# Designing an antibody against a KTSC domain

The target is a KTSC domain-containing protein from Pseudomonadota, possibly just one domain of it: MTRLAFILALLFAAPWEEAETVDVKDRGLVDLAPFTCQDVTRSSVISRVCYDSESQRMLVQRHASYEQYCDVPKNAIGALLNAPSMGQYFNANIKAADHDGNRLYDCPST

The starting binder is an antibody Fv, numbered sequentially along each chain: VH: DVQLQESGPSLVKPSQTLSLTCSVTGDSITRNDWSWIRKFPGNRLEYMGYVEYDGDTEYNPSLKSRISITRDTSKNQYYLDLNSVTTEDTATYYCANDDGEYWGQGTLVTVSA VL: DIVLTQSPATLSVTPGNSVSLSCRASQSVRILLHWYQQKSHESPRLLIKAASVRASGIPSRFSGSGSGTDFTLSINSVETEDFGMYFCQQANHGQYTFGGGTKLEIK

Co-folded model of the target and the binder:
């Protein structure tokens, strides 16, 4: 009867179950567990893009700082990741205001 | 063929403001992010801060009370101002694009009475 | 503050031999670790970005590896033009920091 079995079950709890947490500008700490993140090496400013398709939230790491964007459709993620210049695409299509001065993907204040 | 060149005084008195210019040729400064880095005697490098393509800035917290990075897009130049200098600010100052592909030649600034 | 500890401080090598330079971070920087070379009287030169990606124009004898806290720059068959200082720099935490450097010198 089998204290060994309990120890083995605890040892199979993977250490990577610890969630990665990042400090997001104007939000505070955010758990990355619901996000799919990609490291970016071809952009001069963007280092990481994380996306949660359920909430349509996007996190972008720029110069070590994380910024959040909301209501981002999945196809905008694909367009960003495949753009000839990710920085220019991001600035023009995700960060920029629309014709009426409204930021399309700004998150509501928390 | 982007080129950067630092200019400014080589000698600054303690308590004064150190002011440097980086002149950029071969690209518009509105298409990149731009940094200041300094190298102390003894080969220690310190990242000082940057100005983004749109004018936003971020500074090393150890310098935040004394540093200002600005730009003039019509001259294609960006600037470093470091206030209240001491002899510990004696270093070679470099301008660079933020991802480190292009650097100026460096300019030695000595802070001495 | 993220401290990058480079070792050894000085590395003496005969041209033609291979060397490895170490950079250890005080906390994880993921893959956002860059390597620079600086020869006497020159500006820093980017060698490796994002732990393992050679910068444009860098010879294939230079390679980088590692992630998290432990990083290595390898130079296969060192050439006389390779002598100088080597610095690592992290870009994952908001205050970018440099390592103290490794001097590569002729034996």

The target site spans strands carrying D39, S47, Q61, R62 and A64, loops carrying T41 to V45 and H63, and a helix carrying N91 and K95. The heavy chain reaches the helix, H63 and S44, while the light chain lies mostly over the strands. All structures and binding outcomes here are predictions, with no experiments behind them. Each round mutates the best design so far, the template, and is compared with it.

Round 1. Light-chain Y96W, in CDR-L3, leaves computed binding about level. The tyrosine rests against target H63 and A64, whereas the larger tryptophan keeps only A64. The extra ring area brings no apparent benefit, and the starting design remains the template.

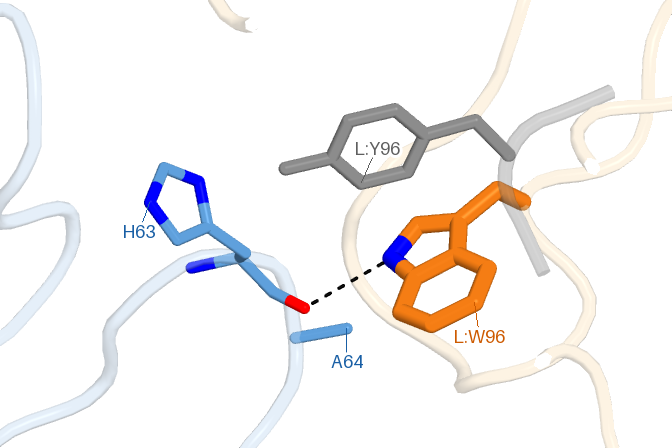
Light-chain Y96W beside target H63 and A64, with the old side chain gray, the new one orange and target residues blue. Dashes in these pictures mark polar contacts in a single prediction; the text follows the consensus of the predictions, so the two can differ.

Round 2. Heavy-chain D99E and light-chain L32T go in together, and computed binding goes up. In CDR-H3, the aspartate merely leans on target S44. Glutamate, one carbon longer, hydrogen-bonds to S43 and S44, including the S44 backbone, and touches V45. In CDR-L1, threonine keeps leucine's contact with target S47. Better reach into the serine loop is a plausible cause, though the mutations are not tested apart. Both enter the template.

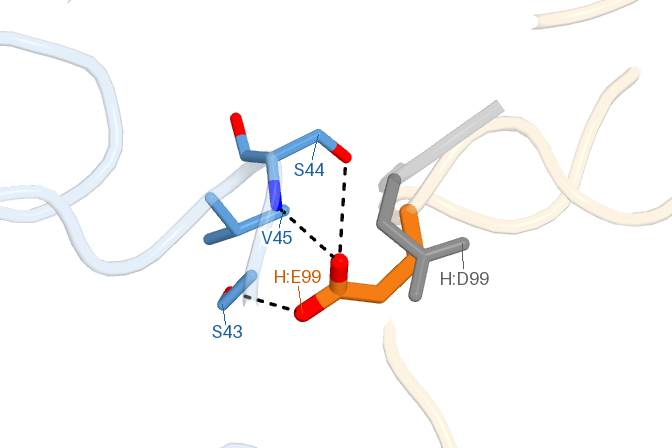
Heavy-chain D99E with target S43, S44 and V45, the old binder laid onto the new pose.

Round 3. With light-chain R30L and T32D, computed binding goes down sharply. The variant has no reliable docked position, so only the old contacts offer clues. Leucine cannot replace the arginine's salt bridge to target D39, and the aspartate puts a negative charge beside target S47, in the same area. Either could be responsible, and neither is kept.

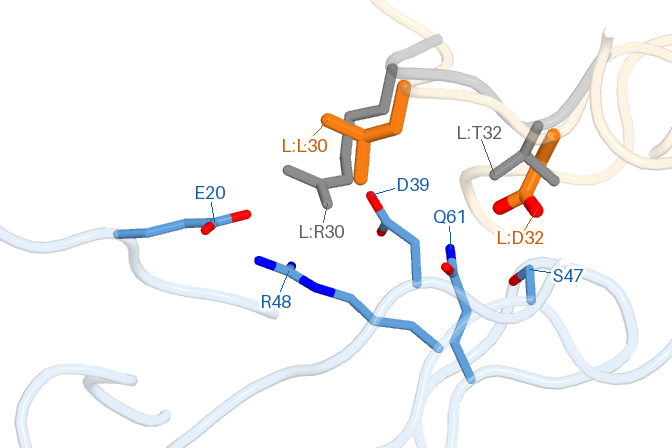
Light-chain R30L and T32D laid onto the earlier pose, with target E20, D39, S47, R48 and Q61.

Round 4. Heavy-chain E52D and G100F send computed binding down. In CDR-H2, the glutamate forms salt bridges with target R62 and K95, but the shorter aspartate holds only K95, although it escapes the like charge of E67. In CDR-H3, phenylalanine grazes target S44 just as glycine does. Lost reach may be the cost, but the pairing leaves that open. The template stands.

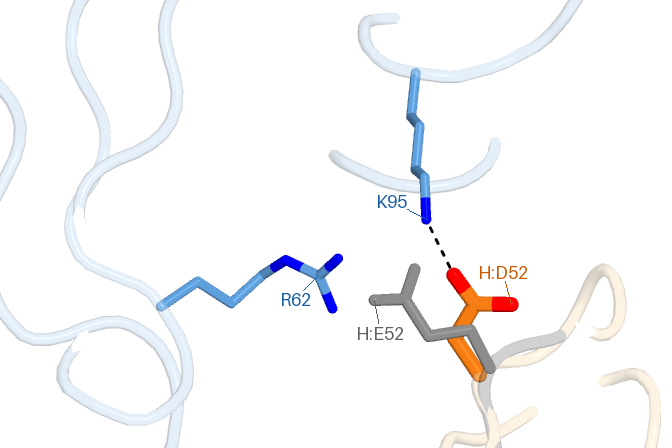
Heavy-chain E52D with target R62 and K95.

Round 5. Heavy-chain E99D is paired with light-chain A50K, and computed binding goes down. The CDR-L2 lysine keeps alanine's contact with target T41, touches S47, and hydrogen-bonds to the backbone of V40, S43 and I46. Meanwhile, the aspartate gives up glutamate's hydrogen bonds to S43 and S44, and light-chain T32 leaves S47. The new bonds apparently fail to cover the losses, and both mutations are dropped.

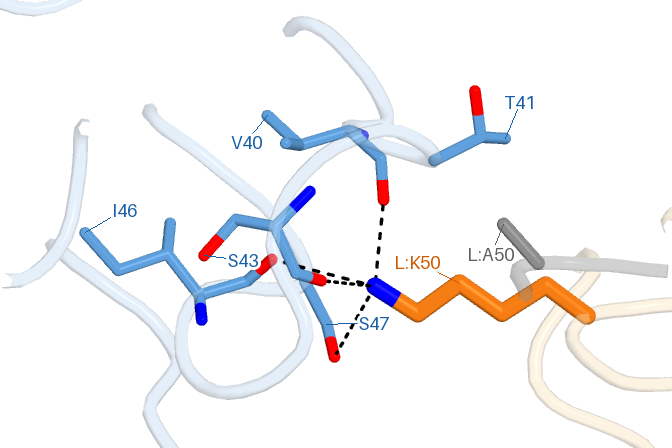
Light-chain A50K with target V40, T41, S43, I46 and S47.

Round 6. Light-chain A91G makes computed binding go up. Alanine and glycine alike only skim target S47, Q61 and A64, and heavy-chain D98 actually loses its hold on H63, so the contacts do not explain the gain. Removing the methyl group may let CDR-L3 settle more comfortably. The glycine joins the template.

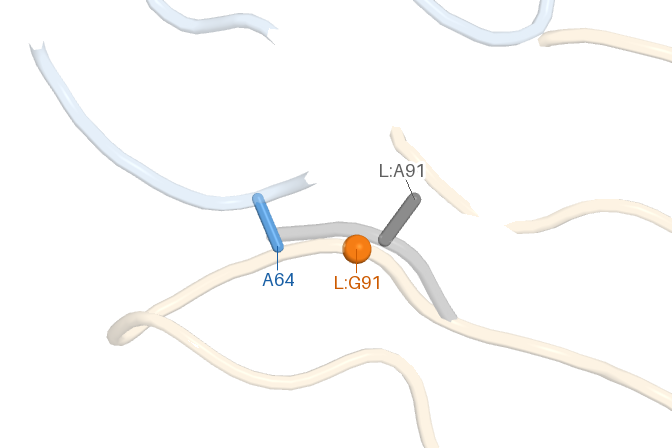
Light-chain A91G beside target A64.

Round 7. Combining heavy-chain E99D with light-chain Q95P drives computed binding far down. The aspartate again forfeits the serine hydrogen bonds. Proline loses glutamine's faint contact with target A64, and neighboring light-chain G94 loses its backbone hydrogen bond to that residue. Proline's constrained backbone may distort CDR-L3, though its share of the drop is unknown. Neither change survives.

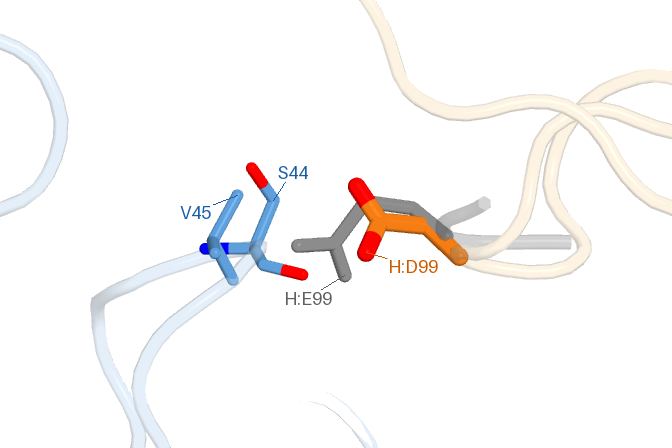
Heavy-chain E99D with target S44 and V45, the old binder laid onto the new pose.

Round 8. Light-chain T32H is tried alone, and computed binding goes down steeply. Histidine keeps threonine's contact with target S47 and adds hydrogen bonds to D39 and the S47 backbone. Elsewhere, however, heavy-chain D33 loses its bond to H63 as other residues bond there, heavy-chain Y53 leaves K95, and light-chain V53 leaves T41. The rigid ring may be nudging the whole antibody into a poorer fit. Threonine stays.

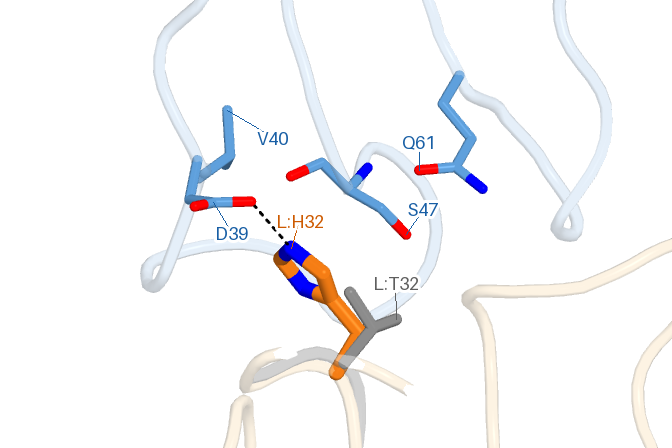
Light-chain T32H with target D39, V40, S47 and Q61.

Round 9. After light-chain R30Y, computed binding goes down a long way, and the complex cannot be placed with confidence. The arginine pairs with target D39 while lying against the like-charged R48. Tyrosine would remove that repulsion but also the salt bridge. Since leucine here also appears in a poorly docked variant, the positive charge probably matters. Arginine is retained.

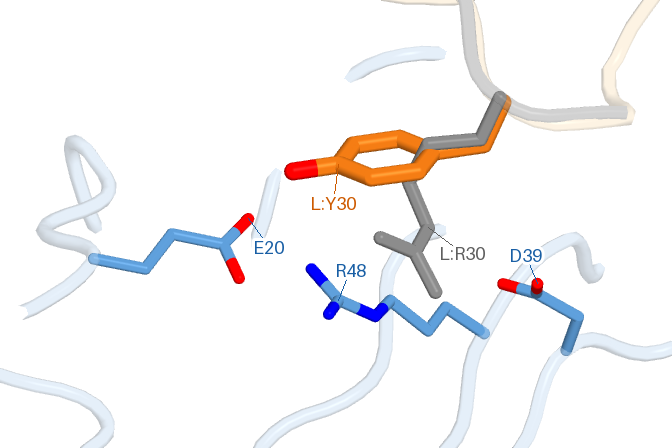
Light-chain R30Y laid onto the earlier pose, with target E20, D39 and R48.

Round 10. Heavy-chain Y50H and Y53F, both in CDR-H2, bring computed binding up. Histidine sits against target H63 as tyrosine does. Phenylalanine gives up a hydrogen bond to the target N91 backbone, but stays against N91 and K95 and adds A96. This patch may suit a plain hydrophobic ring, although the credit cannot be divided. Both mutations are carried forward.

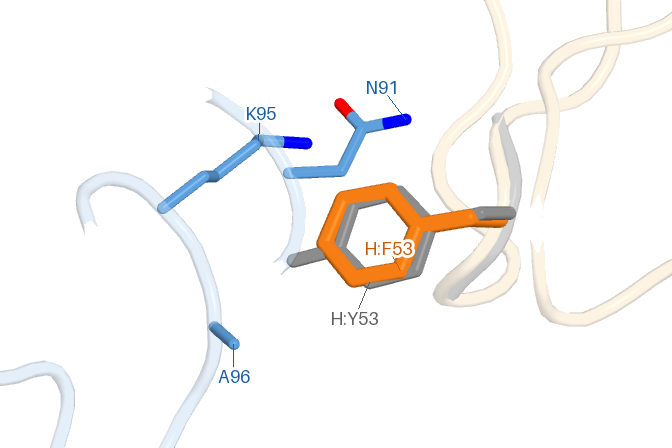
Heavy-chain Y53F with target N91, K95 and A96.

Round 11. Computed binding goes down with heavy-chain F53M and light-chain V53L. Methionine keeps target N91 but trades K95 and A96 for Q88, while leucine in CDR-L2 touches T41 just as valine does. Light-chain G91 and Y96 also lose the hydrogen bonds they now make to target Q61 and H63. A flexible side chain may cover the helix less well than a flat ring, but leucine could contribute too. The template is unchanged.

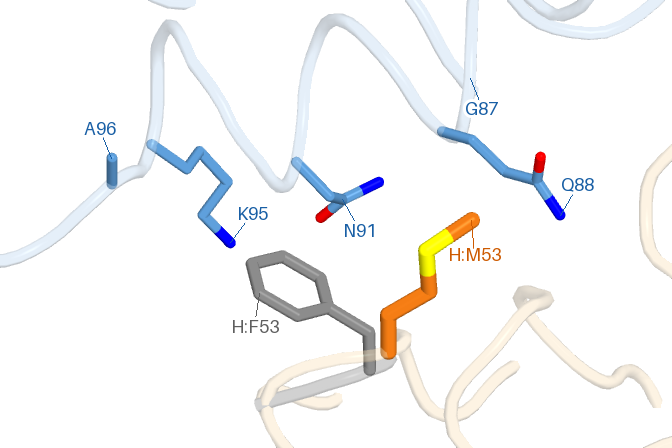
Heavy-chain F53M with target G87, Q88, N91, K95 and A96.

Round 12. Light-chain H93Y barely moves computed binding. The histidine's link to target A64 is a hydrogen bond between backbones, and tyrosine only brushes that residue. The side chain seems to matter little in this exchange, and histidine remains.

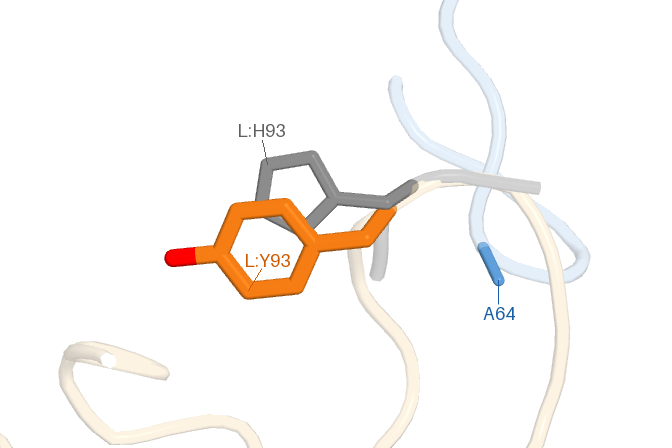
Light-chain H93Y beside target A64.

Round 13. Heavy-chain G100Q and light-chain G91R take computed binding far down. Glutamine loses glycine's slight contact with target S44. Arginine hydrogen-bonds to S44, but the backbone bond from light-chain position 91 to Q61 disappears, as do those from light-chain H93 and G94 to A64. A bulky residue may lever CDR-L3 off the strand, which fits glycine's advantage over alanine, though the glutamine is not cleared. Both glycines stay.

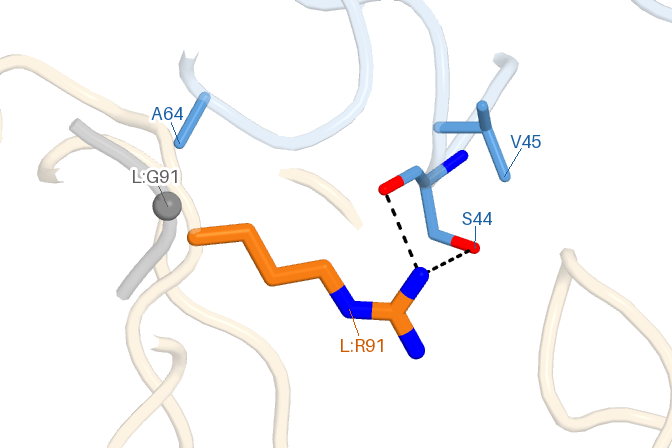
Light-chain G91R with target S44, V45 and A64.

Round 14. With heavy-chain F53P and light-chain Q95S, computed binding goes down heavily. Proline touches target N91 but misses K95 and A96, which phenylalanine covers. Serine, like glutamine, hardly meets A64, yet the CDR-L3 backbone bonds to Q61 and A64 vanish. Both the helix and the strand lose contacts, so either mutation may be at fault. Neither is adopted.

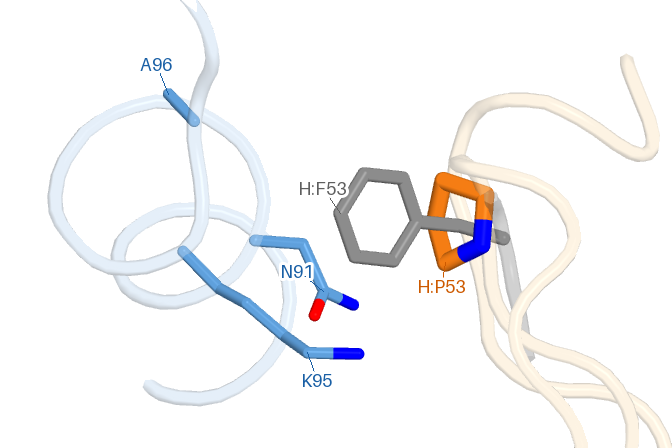
Heavy-chain F53P with target N91, K95 and A96.

Round 15. Light-chain N92G holds computed binding roughly steady. Glycine's backbone takes over asparagine's hydrogen bond to target Q61. The neighboring backbone bonds to Q61 and A64 are lost, but light-chain Y96 bonds to the S44 backbone and heavy-chain E58 settles against target K25. These shifts may cancel out, and the template keeps asparagine.

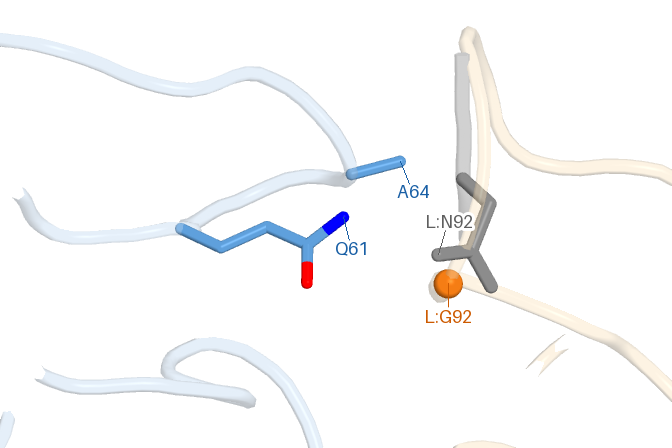
Light-chain N92G with target Q61 and A64.

Round 16. On making light-chain Q95W, computed binding goes down. Tryptophan engages target A64 no more than glutamine does, so the effect is probably indirect. Heavy-chain D33 moves from target H63 to N91, and light-chain G91 loses its bond to Q61, despite new bonds from heavy-chain D98 and light-chain N92. Glutamine is kept.

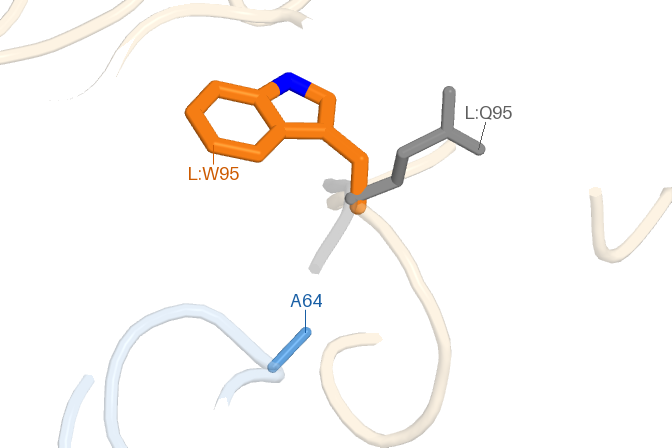
Light-chain Q95W beside target A64.

The best design is the template from round 10, with heavy-chain Y50H, Y53F and D99E and light-chain L32T and A91G. Its interface is confidently modelled, and its computed binding is far above the start: VH: DVQLQESGPSLVKPSQTLSLTCSVTGDSITRNDWSWIRKFPGNRLEYMGHVEFDGDTEYNPSLKSRISITRDTSKNQYYLDLNSVTTEDTATYYCANDEGEYWGQGTLVTVSA VL: DIVLTQSPATLSVTPGNSVSLSCRASQSVRITLHWYQQKSHESPRLLIKAASVRASGIPSRFSGSGSGTDFTLSINSVETEDFGMYFCQQGNHGQYTFGGGTKLEIK

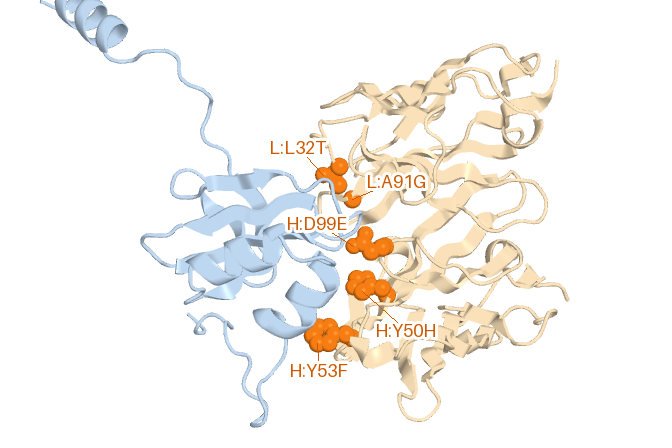
The final complex, with the target pale blue, the binder pale orange and side chains that differ from the start as orange spheres.

So what does this target want? On the heavy chain, the predictions favor glutamate at 99, long enough to hydrogen-bond with target S43 and S44, and phenylalanine at 53, lying across N91, K95 and A96. Heavy-chain E52, D54 and D56 supply negative charge to the basic patch of target R62, K95 and R103, while heavy-chain D33 and H50 meet H63. Much of this rests on paired mutations or on contacts never varied.

On the light chain, single mutations give firmer guidance. The predictions favor arginine at 30 facing target D39, compact threonine at 32 against S47, glycine at 91, and glutamine at 95, in a CDR-L3 whose backbone can bond to Q61 and A64. Light-chain positions 92, 93 and 96 tolerate the replacements tried.

The predictions argue against removing the charge at light-chain 30 or placing histidine at 32 or tryptophan at 95. Less directly, they disfavor shortening the heavy-chain glutamates at 52 and 99, giving up the ring at heavy-chain 53, or crowding light-chain 91. New hydrogen bonds alone are a poor guide, since several variants gain them while losing existing contacts and computed binding.